# Fitting a nanobody to the strands of ribosomal protein eL31

A surface that mixes hydrocarbon with charge poses a double problem: a binder must cover the oily side chains without stripping water from charged groups and leaving them unpaired. The target here, the archaeal large ribosomal subunit protein eL31, offered such a site, with valines and a phenylalanine lying among glutamates and an arginine on its strands.

Target sequence: MAKVVVERVYSIRLRHKMKRYPRWLRAKKAAKYVRKFLSRHMKVEPENVKIDTAVNEKIWERGAEKPPTKIRVRAVKFDDGIVEVELA

Starting nanobody: QVQLQESGGGLVQPGGSLRLSCAASGFPLSESVTSWVRQAPGEGREWVSSILPSGRSIYYADSVKGRFTIARDNVKNTLYLLMDSLKSDDTAVYYCARFDTRLNGYSWGQGTQVTVSS

Predicted starting complex, target first:
């Protein structure tokens, strides 16, 4: 449970992906996209992706309409299938 | 060169407490996932606790949750394990370990013996 099995750093592009959504929803959808991206790439269910508050703060720092162009995160997978995510 | 040196082990009665220390050199503790790992005689290694580079994400094995606390002093570059309510099952050599992303594996200290016996 406390043993790291994989650690990866991702640079996740957000702004281009979010232009399909209404402006007021873009940060919310970006946060959901980060979780979905990490679930897929780390091969875990979305509920097992534990995102540190600093990551969400970064996504929302310019308001709902302006998520960052990309976000760099460190994802650490443990032997119980939990993935911890923090800013890299 | 990377070095990890554990200390603070000893003989303690059940229900007692100990604080283990791990002095790290050659890398900042704030840049690696670091862990406490124990090995009882005749057993495999058990990961006890891990702390991520940010210091905000901390994991414990179920067997020690609520009794052990991992802590880190970035100024002294020292990792700690505060052990309370010790049981005979906690008897083991305790190692400090660093996850190396380049090797996708751990590097280890020499260990410190903890013995819980009446």
């Amino acid at each position: 449970m406390a043993k790291v099995v994989v650690e990866r750093v991702y640079s996740i592009r957000l702004r281009h992906k979010m232009k399909r959504y209404p402006r007021w929803l873009r940060a919310k959808k970006a946060a959901k996209y980060v979780r979905k991206f990490l679930s897929r790439h780390m091969k875990v269910e979305p509920e097992n992706v534990k995102i540190d508050t600093a990551v969400n703060e970064k996504i929302w720092e310019r308001g709902a309409e302006k998520p960052p162009t990309k976000i760099r995160v460190r994802a650490v997978k443990f032997d119980d299938g939990i993935v911890e995510v923090e800013l890299a | 060169q990377v070095q990890l040196q554990e200390s603070g082990g000893g003989l303690v009665q059940p229900g007692g407490s100990l604080r283990l220390s791990c002095a790290a050199s050659g890398f900042p503790l704030s840049e690696s996932v670091t862990s406490w790992v124990r090995q009882a005689p005749g057993e495999g290694r058990e990961w006890v606790s891990s702390i991520l580079p940010s210091g905000r994400s901390i994991y414990y094995a179920d067997s020690v949750k609520g009794r052990f606390t991992i802590a880190r002093d970035n100024v002294k570059n020292t990792l700690y394990l505060l052990m309370d309510s010790l049981k005979s099952d906690d008897t083991a050599v305790y190692y400090c370990a660093r996850f190396d992303t380049r090797l996708n594996g751990y590097s280890w200290g020499q260990g410190t013996q903890v013995t819980v016996s009446s």

Every structure and effect described here was computed by a predictive model, and none was measured. Residues are numbered sequentially along each chain, without an antibody numbering scheme.

In the starting model, the binder's second recognition loop, CDR2, lay across target Val76, Phe78 and their charged neighbours, while CDR3 met target Val4 and Glu7. Each candidate added a mutation to the parent, the best design up to that point, and was compared with it.

## 1. Ser57 to Pro

Were the binder to take on Ser57 to Pro, the predicted result would be a large loss of binding. This CDR2 serine had rested against target Glu84 and hydrogen-bonded to it, whereas the candidate could not be placed reliably. Proline lacks a hydroxyl and restricts the backbone, and either could have been responsible.

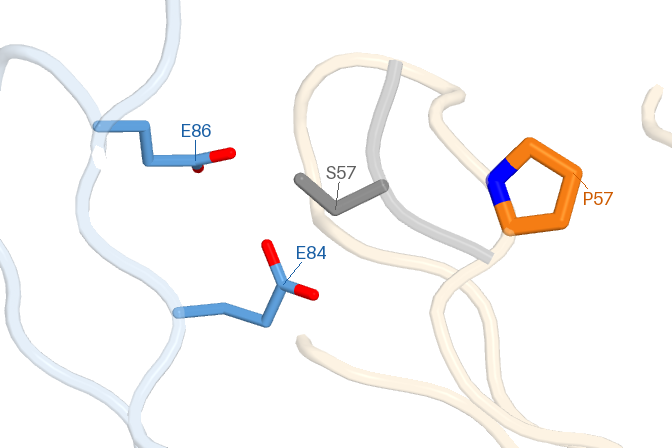
Binder Ser57 to Pro overlaid on the parent's pose, with the old side chain gray, the new one orange, and target Glu84 and Glu86 blue. The close-ups each come from a single predicted structure, whose polar contacts are dashed; the text follows the consensus of the predictions, so the two can differ.

## 2. Ser54 to Ile

When Ser54 to Ile was introduced, the modelled complex was far weaker. In the parent, this CDR2 residue hydrogen-bonded to target Glu86 through both backbone and side chain. No trustworthy pose emerged with isoleucine, which probably put branched hydrocarbon where the carboxylate needed a donor.

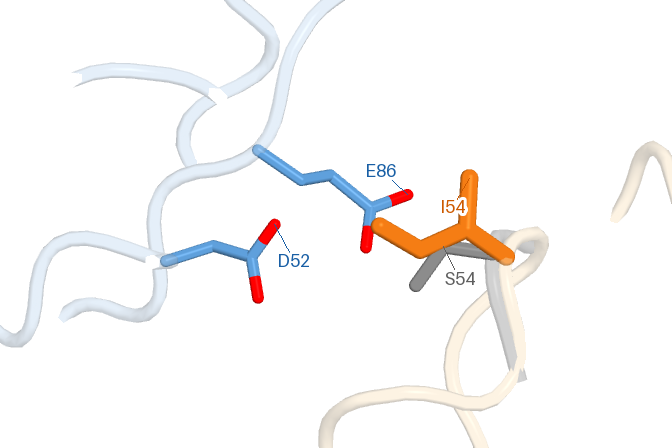
Binder Ser54 to Ile overlaid on the parent's pose, beside target Asp52 and Glu86.

## 3. Pro53 to Trp

The Pro53 to Trp candidate was predicted to bind much less avidly than the parent. The CDR2 proline had leaned on target Arg74, but tryptophan's contacts remained uncertain. Its large ring may have crowded the site, or the loop may have depended on proline's rigidity.

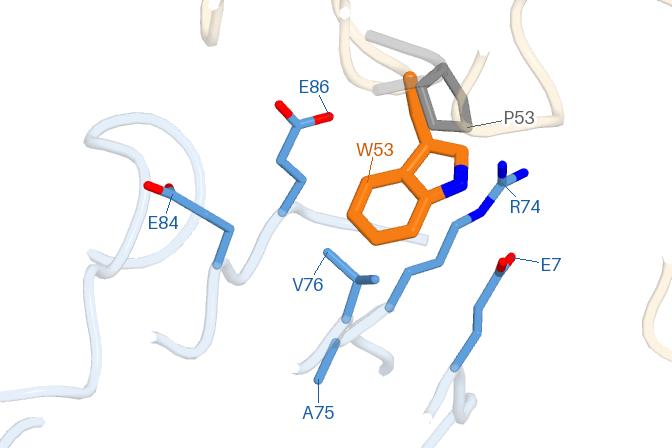
Binder Pro53 to Trp among target Glu7, Arg74, Val76, Glu84 and Glu86.

## 4. Phe99 to Ile

Given Phe99 to Ile, the model expected sharply diminished binding. The CDR3 phenylalanine had covered target Val4, and without it no convincing complex was found. Isoleucine is also hydrophobic, so the ring's reach or flat shape seemed to matter.

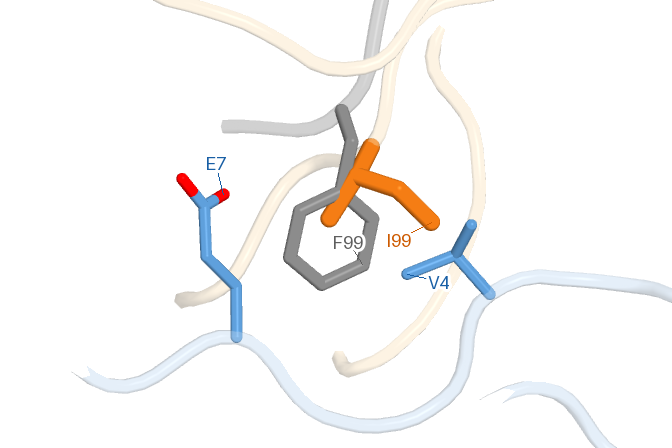
Binder Phe99 to Ile beside target Val4 and Glu7.

## 5. Arg56 to Tyr

For Arg56 to Tyr, the model expected binding to fall steeply. The CDR2 arginine had formed a salt bridge with target Asp52, while the candidate's position was left in doubt. Tyrosine can donate a hydrogen bond, but it presumably could not stand in for a positive charge.

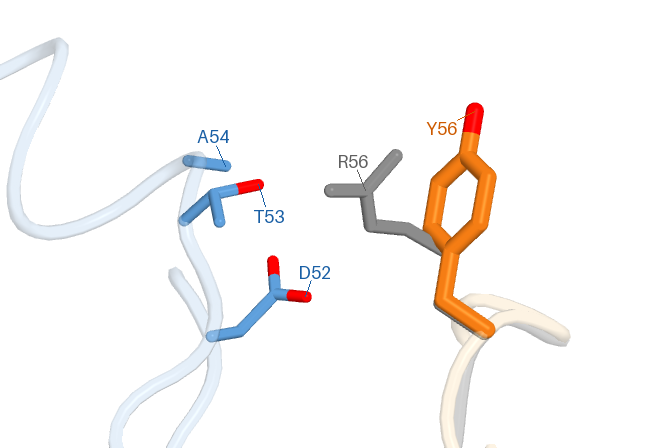
Binder Arg56 to Tyr overlaid on the parent's pose, near target Asp52, Thr53 and Ala54.

## 6. Leu52 to Asn

The predicted effect of Leu52 to Asn was a large reduction in target engagement. This CDR2 leucine had nestled against target Val76, Phe78 and Glu86. Asparagine gave no dependable arrangement, plausibly because its amide is costly to bury against a largely nonpolar patch.

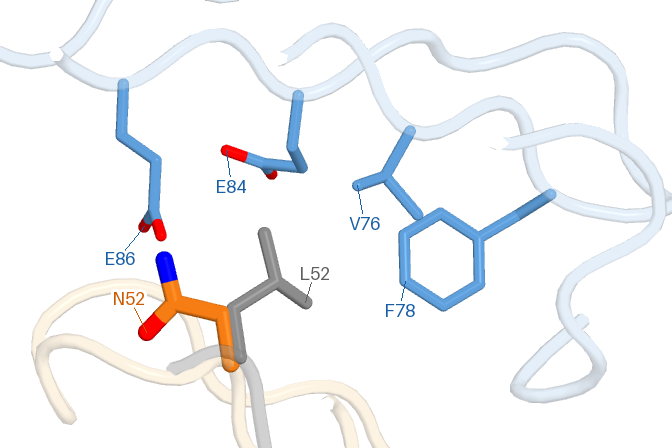
Binder Leu52 to Asn overlaid on the parent's pose, with target Val76, Phe78, Glu84 and Glu86.

## 7. Arg56 to Ser

Were the binder to carry Arg56 to Ser, much of its predicted binding would be lost. Serine had neither the length nor the charge to reproduce the salt bridge to target Asp52, and the model could not settle on a complex. With a large and a small neutral replacement both faring poorly, lost charge became the simplest explanation.

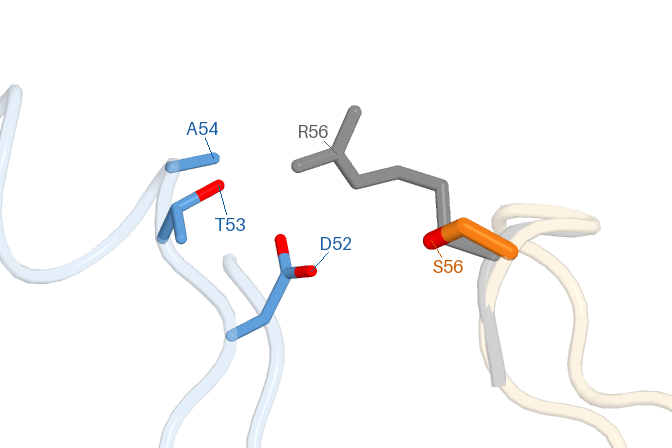
Binder Arg56 to Ser overlaid on the parent's pose, near target Asp52, Thr53 and Ala54.

## 8. Phe99 to Arg

When Phe99 to Arg was introduced, the computed complex was much weaker, and its geometry was unreliable. Arginine could in principle have paired with nearby target Glu7. However, the original ring had touched target Val4, and a charged group was probably a poor cover for that valine.

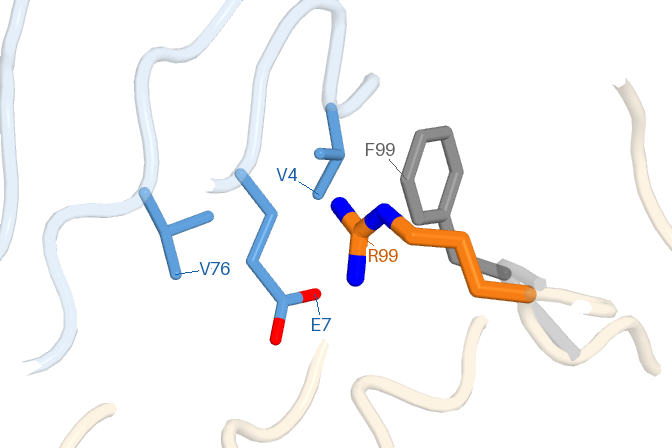
Binder Phe99 to Arg overlaid on the parent's pose, with target Val4, Glu7 and Val76.

## 9. Ser57 to Asn

The Ser57 to Asn candidate was expected to bind less avidly than the parent. Asparagine traded serine's contacts with target Glu84 for hydrogen bonds to target Asp52 and Glu86. Binder Leu52 gained packing against target Glu84, as did binder Ser54 against target Glu86.

Farther away, target Ala2 lost its backbone hydrogen bond with binder Ser50 and its contact with binder Tyr59. The new interactions apparently did not repay what the rearrangement cost, a reason to inspect the whole interface after any mutation.

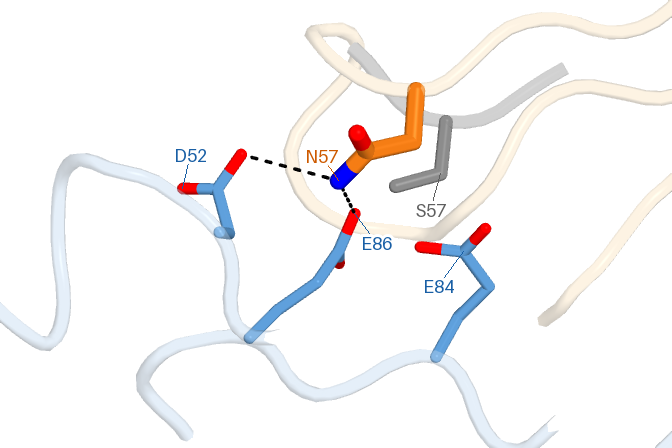
Binder Ser57 to Asn among target Asp52, Glu84 and Glu86.

## 10. Phe99 to Trp

Given Phe99 to Trp, the model expected greatly diminished binding. Tryptophan kept an aromatic ring at the position that had met target Val4, yet no credible pose resulted. Aromatic character alone seemed insufficient, perhaps because the indole was too broad. The starting design remained the parent.

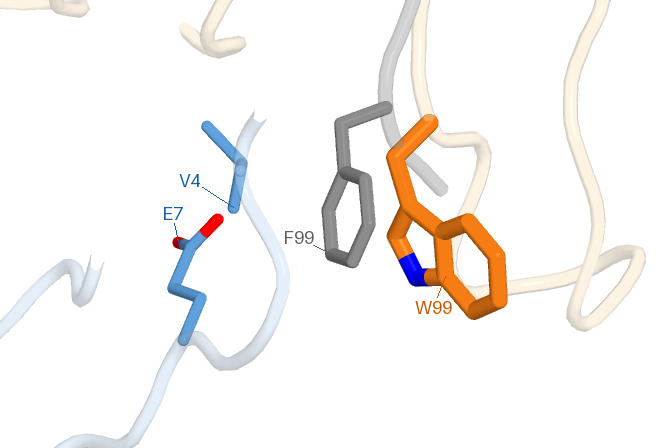
Binder Phe99 to Trp overlaid on the parent's pose, beside target Val4 and Glu7.

## 11. Thr101 to Asn

For Thr101 to Asn, the model expected binding to rise. Both residues lay against target Glu7 from CDR3, and the contact gained was elsewhere, between binder Ser50 and target Ala2. An amide is a reasonable neighbour for glutamate, but no new hydrogen bond appeared, and the contacts did not clearly explain the improvement. This candidate became the parent.

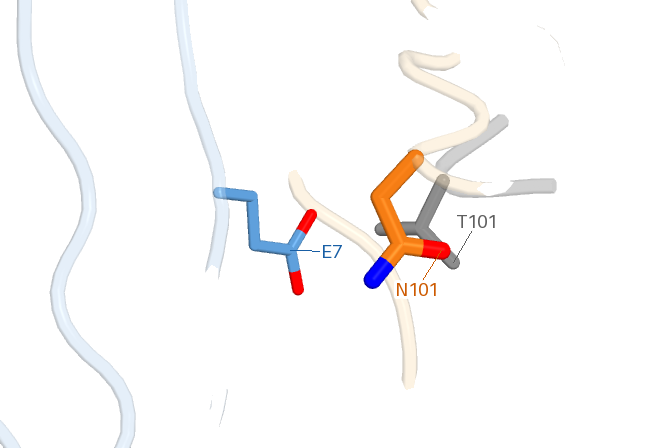
Binder Thr101 to Asn beside target Glu7.

## 12. Ser50 to Gly

The predicted effect of Ser50 to Gly was improved engagement of the target. At the start of CDR2, serine had hydrogen-bonded to the backbone of target Ala2 and touched both that residue and target Phe78. Glycine made no lasting contact, and binder Leu52 also drew away from target Phe78.

In exchange, binder Arg56 gained packing against target Asp52 and a hydrogen bond to target Thr53. Removing a side chain may have given the loop room or flexibility to seat its arginine better. The new parent carried both Gly50 and Asn101.

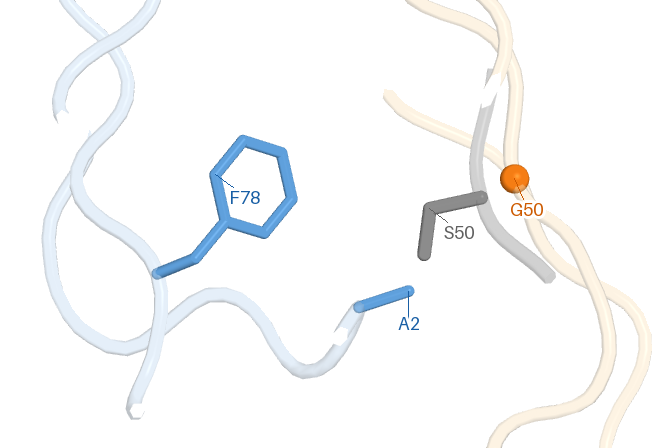
Binder Ser50 to Gly near target Ala2 and Phe78.

## 13. Leu52 to Ala

Were this parent to take on Leu52 to Ala, the computed result would be a severe loss of binding. Leucine had still touched target Val76 and Glu86, whereas the alanine candidate had no well-defined placement. Together with the asparagine result, this suggested that the position needed enough hydrocarbon to fill the space.

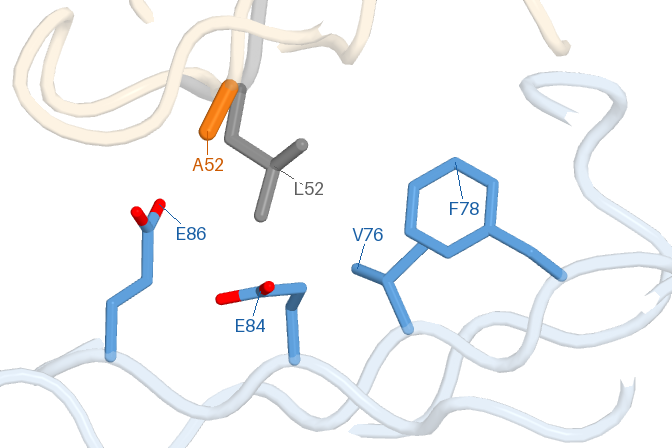
Binder Leu52 to Ala overlaid on the parent's pose, with target Val76, Phe78, Glu84 and Glu86.

## 14. Tyr106 to Val

When Tyr106 to Val was introduced, the predicted complex was far weaker. The CDR3 tyrosine had lain against target Lys3 and hydrogen-bonded to the backbone of target Val4. Valine's contacts could not be established, but a short side chain without a hydroxyl was unlikely to serve both roles.

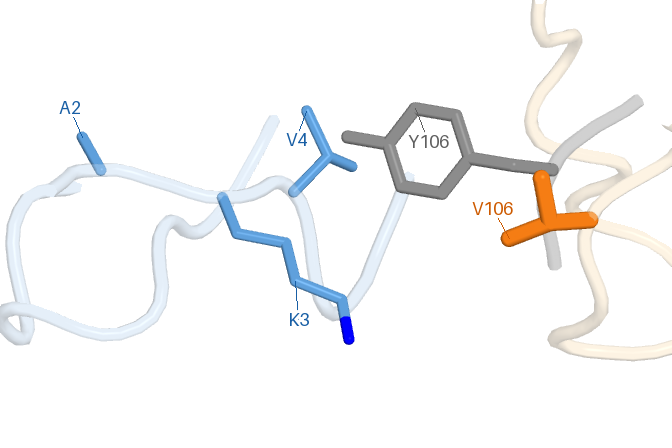
Binder Tyr106 to Val beside target Ala2, Lys3 and Val4.

## 15. Tyr59 to Asn

The Tyr59 to Asn candidate was predicted to bind far less avidly than the parent. This CDR2 tyrosine had spanned target Ala2 and Phe78, and its replacement left the binding mode uncertain. Asparagine retained polarity but probably offered too little surface to cover those nonpolar residues.

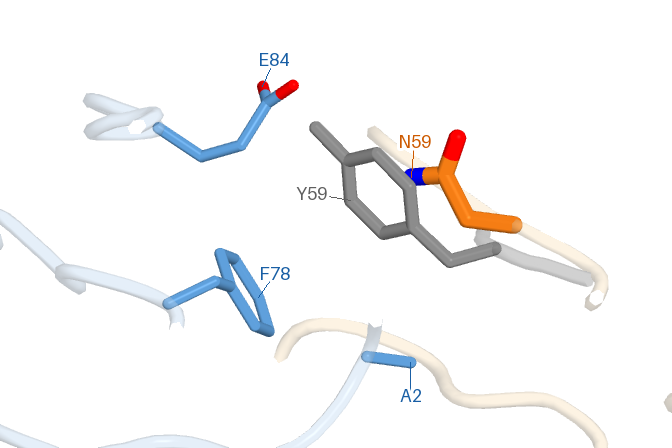
Binder Tyr59 to Asn overlaid on the parent's pose, with target Ala2, Phe78 and Glu84.

## 16. Phe99 to Leu

Given Phe99 to Leu, the model expected heavily diminished binding. In this parent the ring touched target Glu7 as well as Val4, and even the fairly conservative leucine yielded no reliable complex. Alongside isoleucine, arginine and tryptophan, it pointed to a need for phenylalanine's particular size and shape.

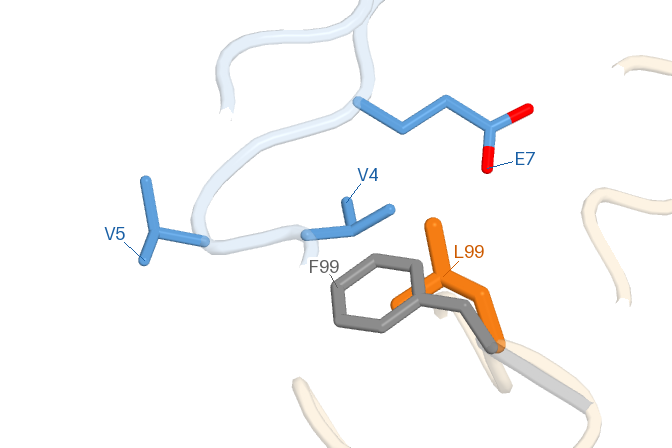
Binder Phe99 to Leu overlaid on the parent's pose, beside target Val4, Val5 and Glu7.

## 17. Asn101 to Thr

For Asn101 to Thr, the model expected binding to hold about level. The restored threonine met target Glu7 just as asparagine had. Asparagine's earlier advantage was thus not evident with binder Gly50 present, so it may have depended on context or partly reflected variation between predictions. The parent kept Asn101.

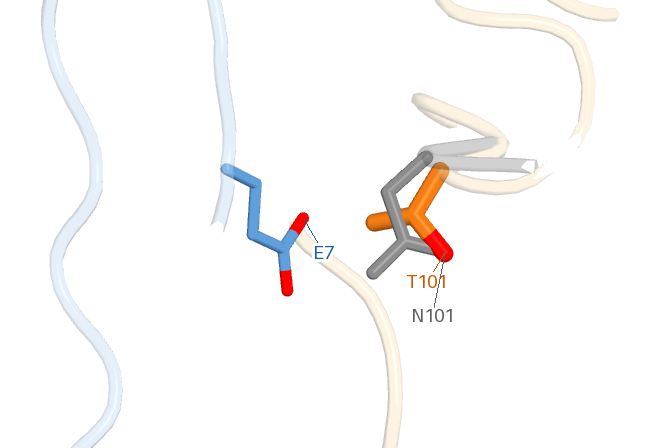
Binder Asn101 to Thr beside target Glu7.

## 18. Ser57 to Asn

The predicted effect of Ser57 to Asn on this parent was to leave engagement about the same. Serine now only grazed target Glu84 and Glu86, while asparagine hydrogen-bonded to the latter. The same mutation had been unfavorable in the starting design, perhaps because there it disrupted hydrogen bonds to target Glu84 and Ala2 that this parent no longer made. Binder Ser57 was retained.

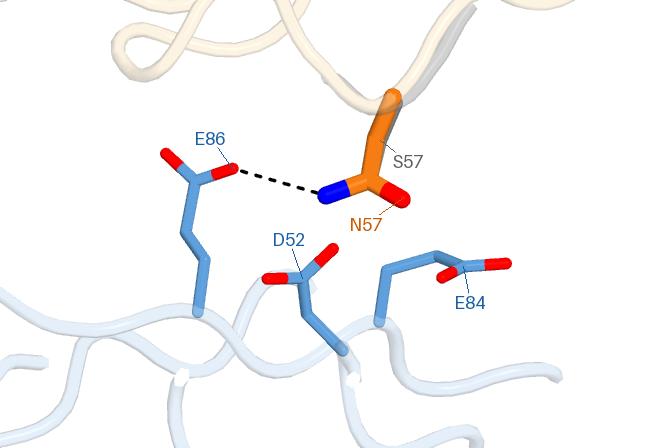
Binder Ser57 to Asn among target Asp52, Glu84 and Glu86.

## What the target wanted from a binder

The best design combined Thr101 to Asn with Ser50 to Gly. It was predicted to bind far better than the starting nanobody, although confidence in its modelled interface was only moderate.

Final sequence: QVQLQESGGGLVQPGGSLRLSCAASGFPLSESVTSWVRQAPGEGREWVSGILPSGRSIYYADSVKGRFTIARDNVKNTLYLLMDSLKSDDTAVYYCARFDNRLNGYSWGQGTQVTVSS

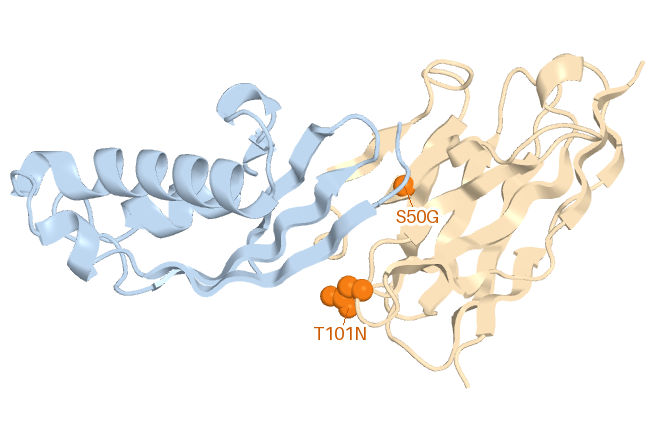
The whole final complex, with the target pale blue, the binder pale orange, and the mutated binder positions 50 and 101 as orange spheres.

The predictions favored closely fitted cover for the target's nonpolar residues: binder Phe99 on target Val4, binder Leu52 on target Val76, and binder Tyr59 across target Ala2 and Phe78. Binder Val33 in CDR1 and Trp47 in the framework also made contact, but were never mutated.

Around that cover, they favored a positive side chain at binder position 56 for target Asp52, a small hydrogen-bond donor at 54 for target Glu86, a compact proline at 53 against target Arg74, and a tyrosine at 106 reaching target Lys3 and the Val4 backbone. Glycine was preferred to serine at binder position 50. With it in place, position 101 accepted asparagine or threonine, and position 57 serine or asparagine.

The predictions disfavored neutralizing binder Arg56, shrinking Leu52 or making it polar, trading either contacting tyrosine for a small residue, and every tested replacement of Phe99. Within CDR2, they also argued against bulky hydrophobic side chains at 53 and 54 and against proline at 57.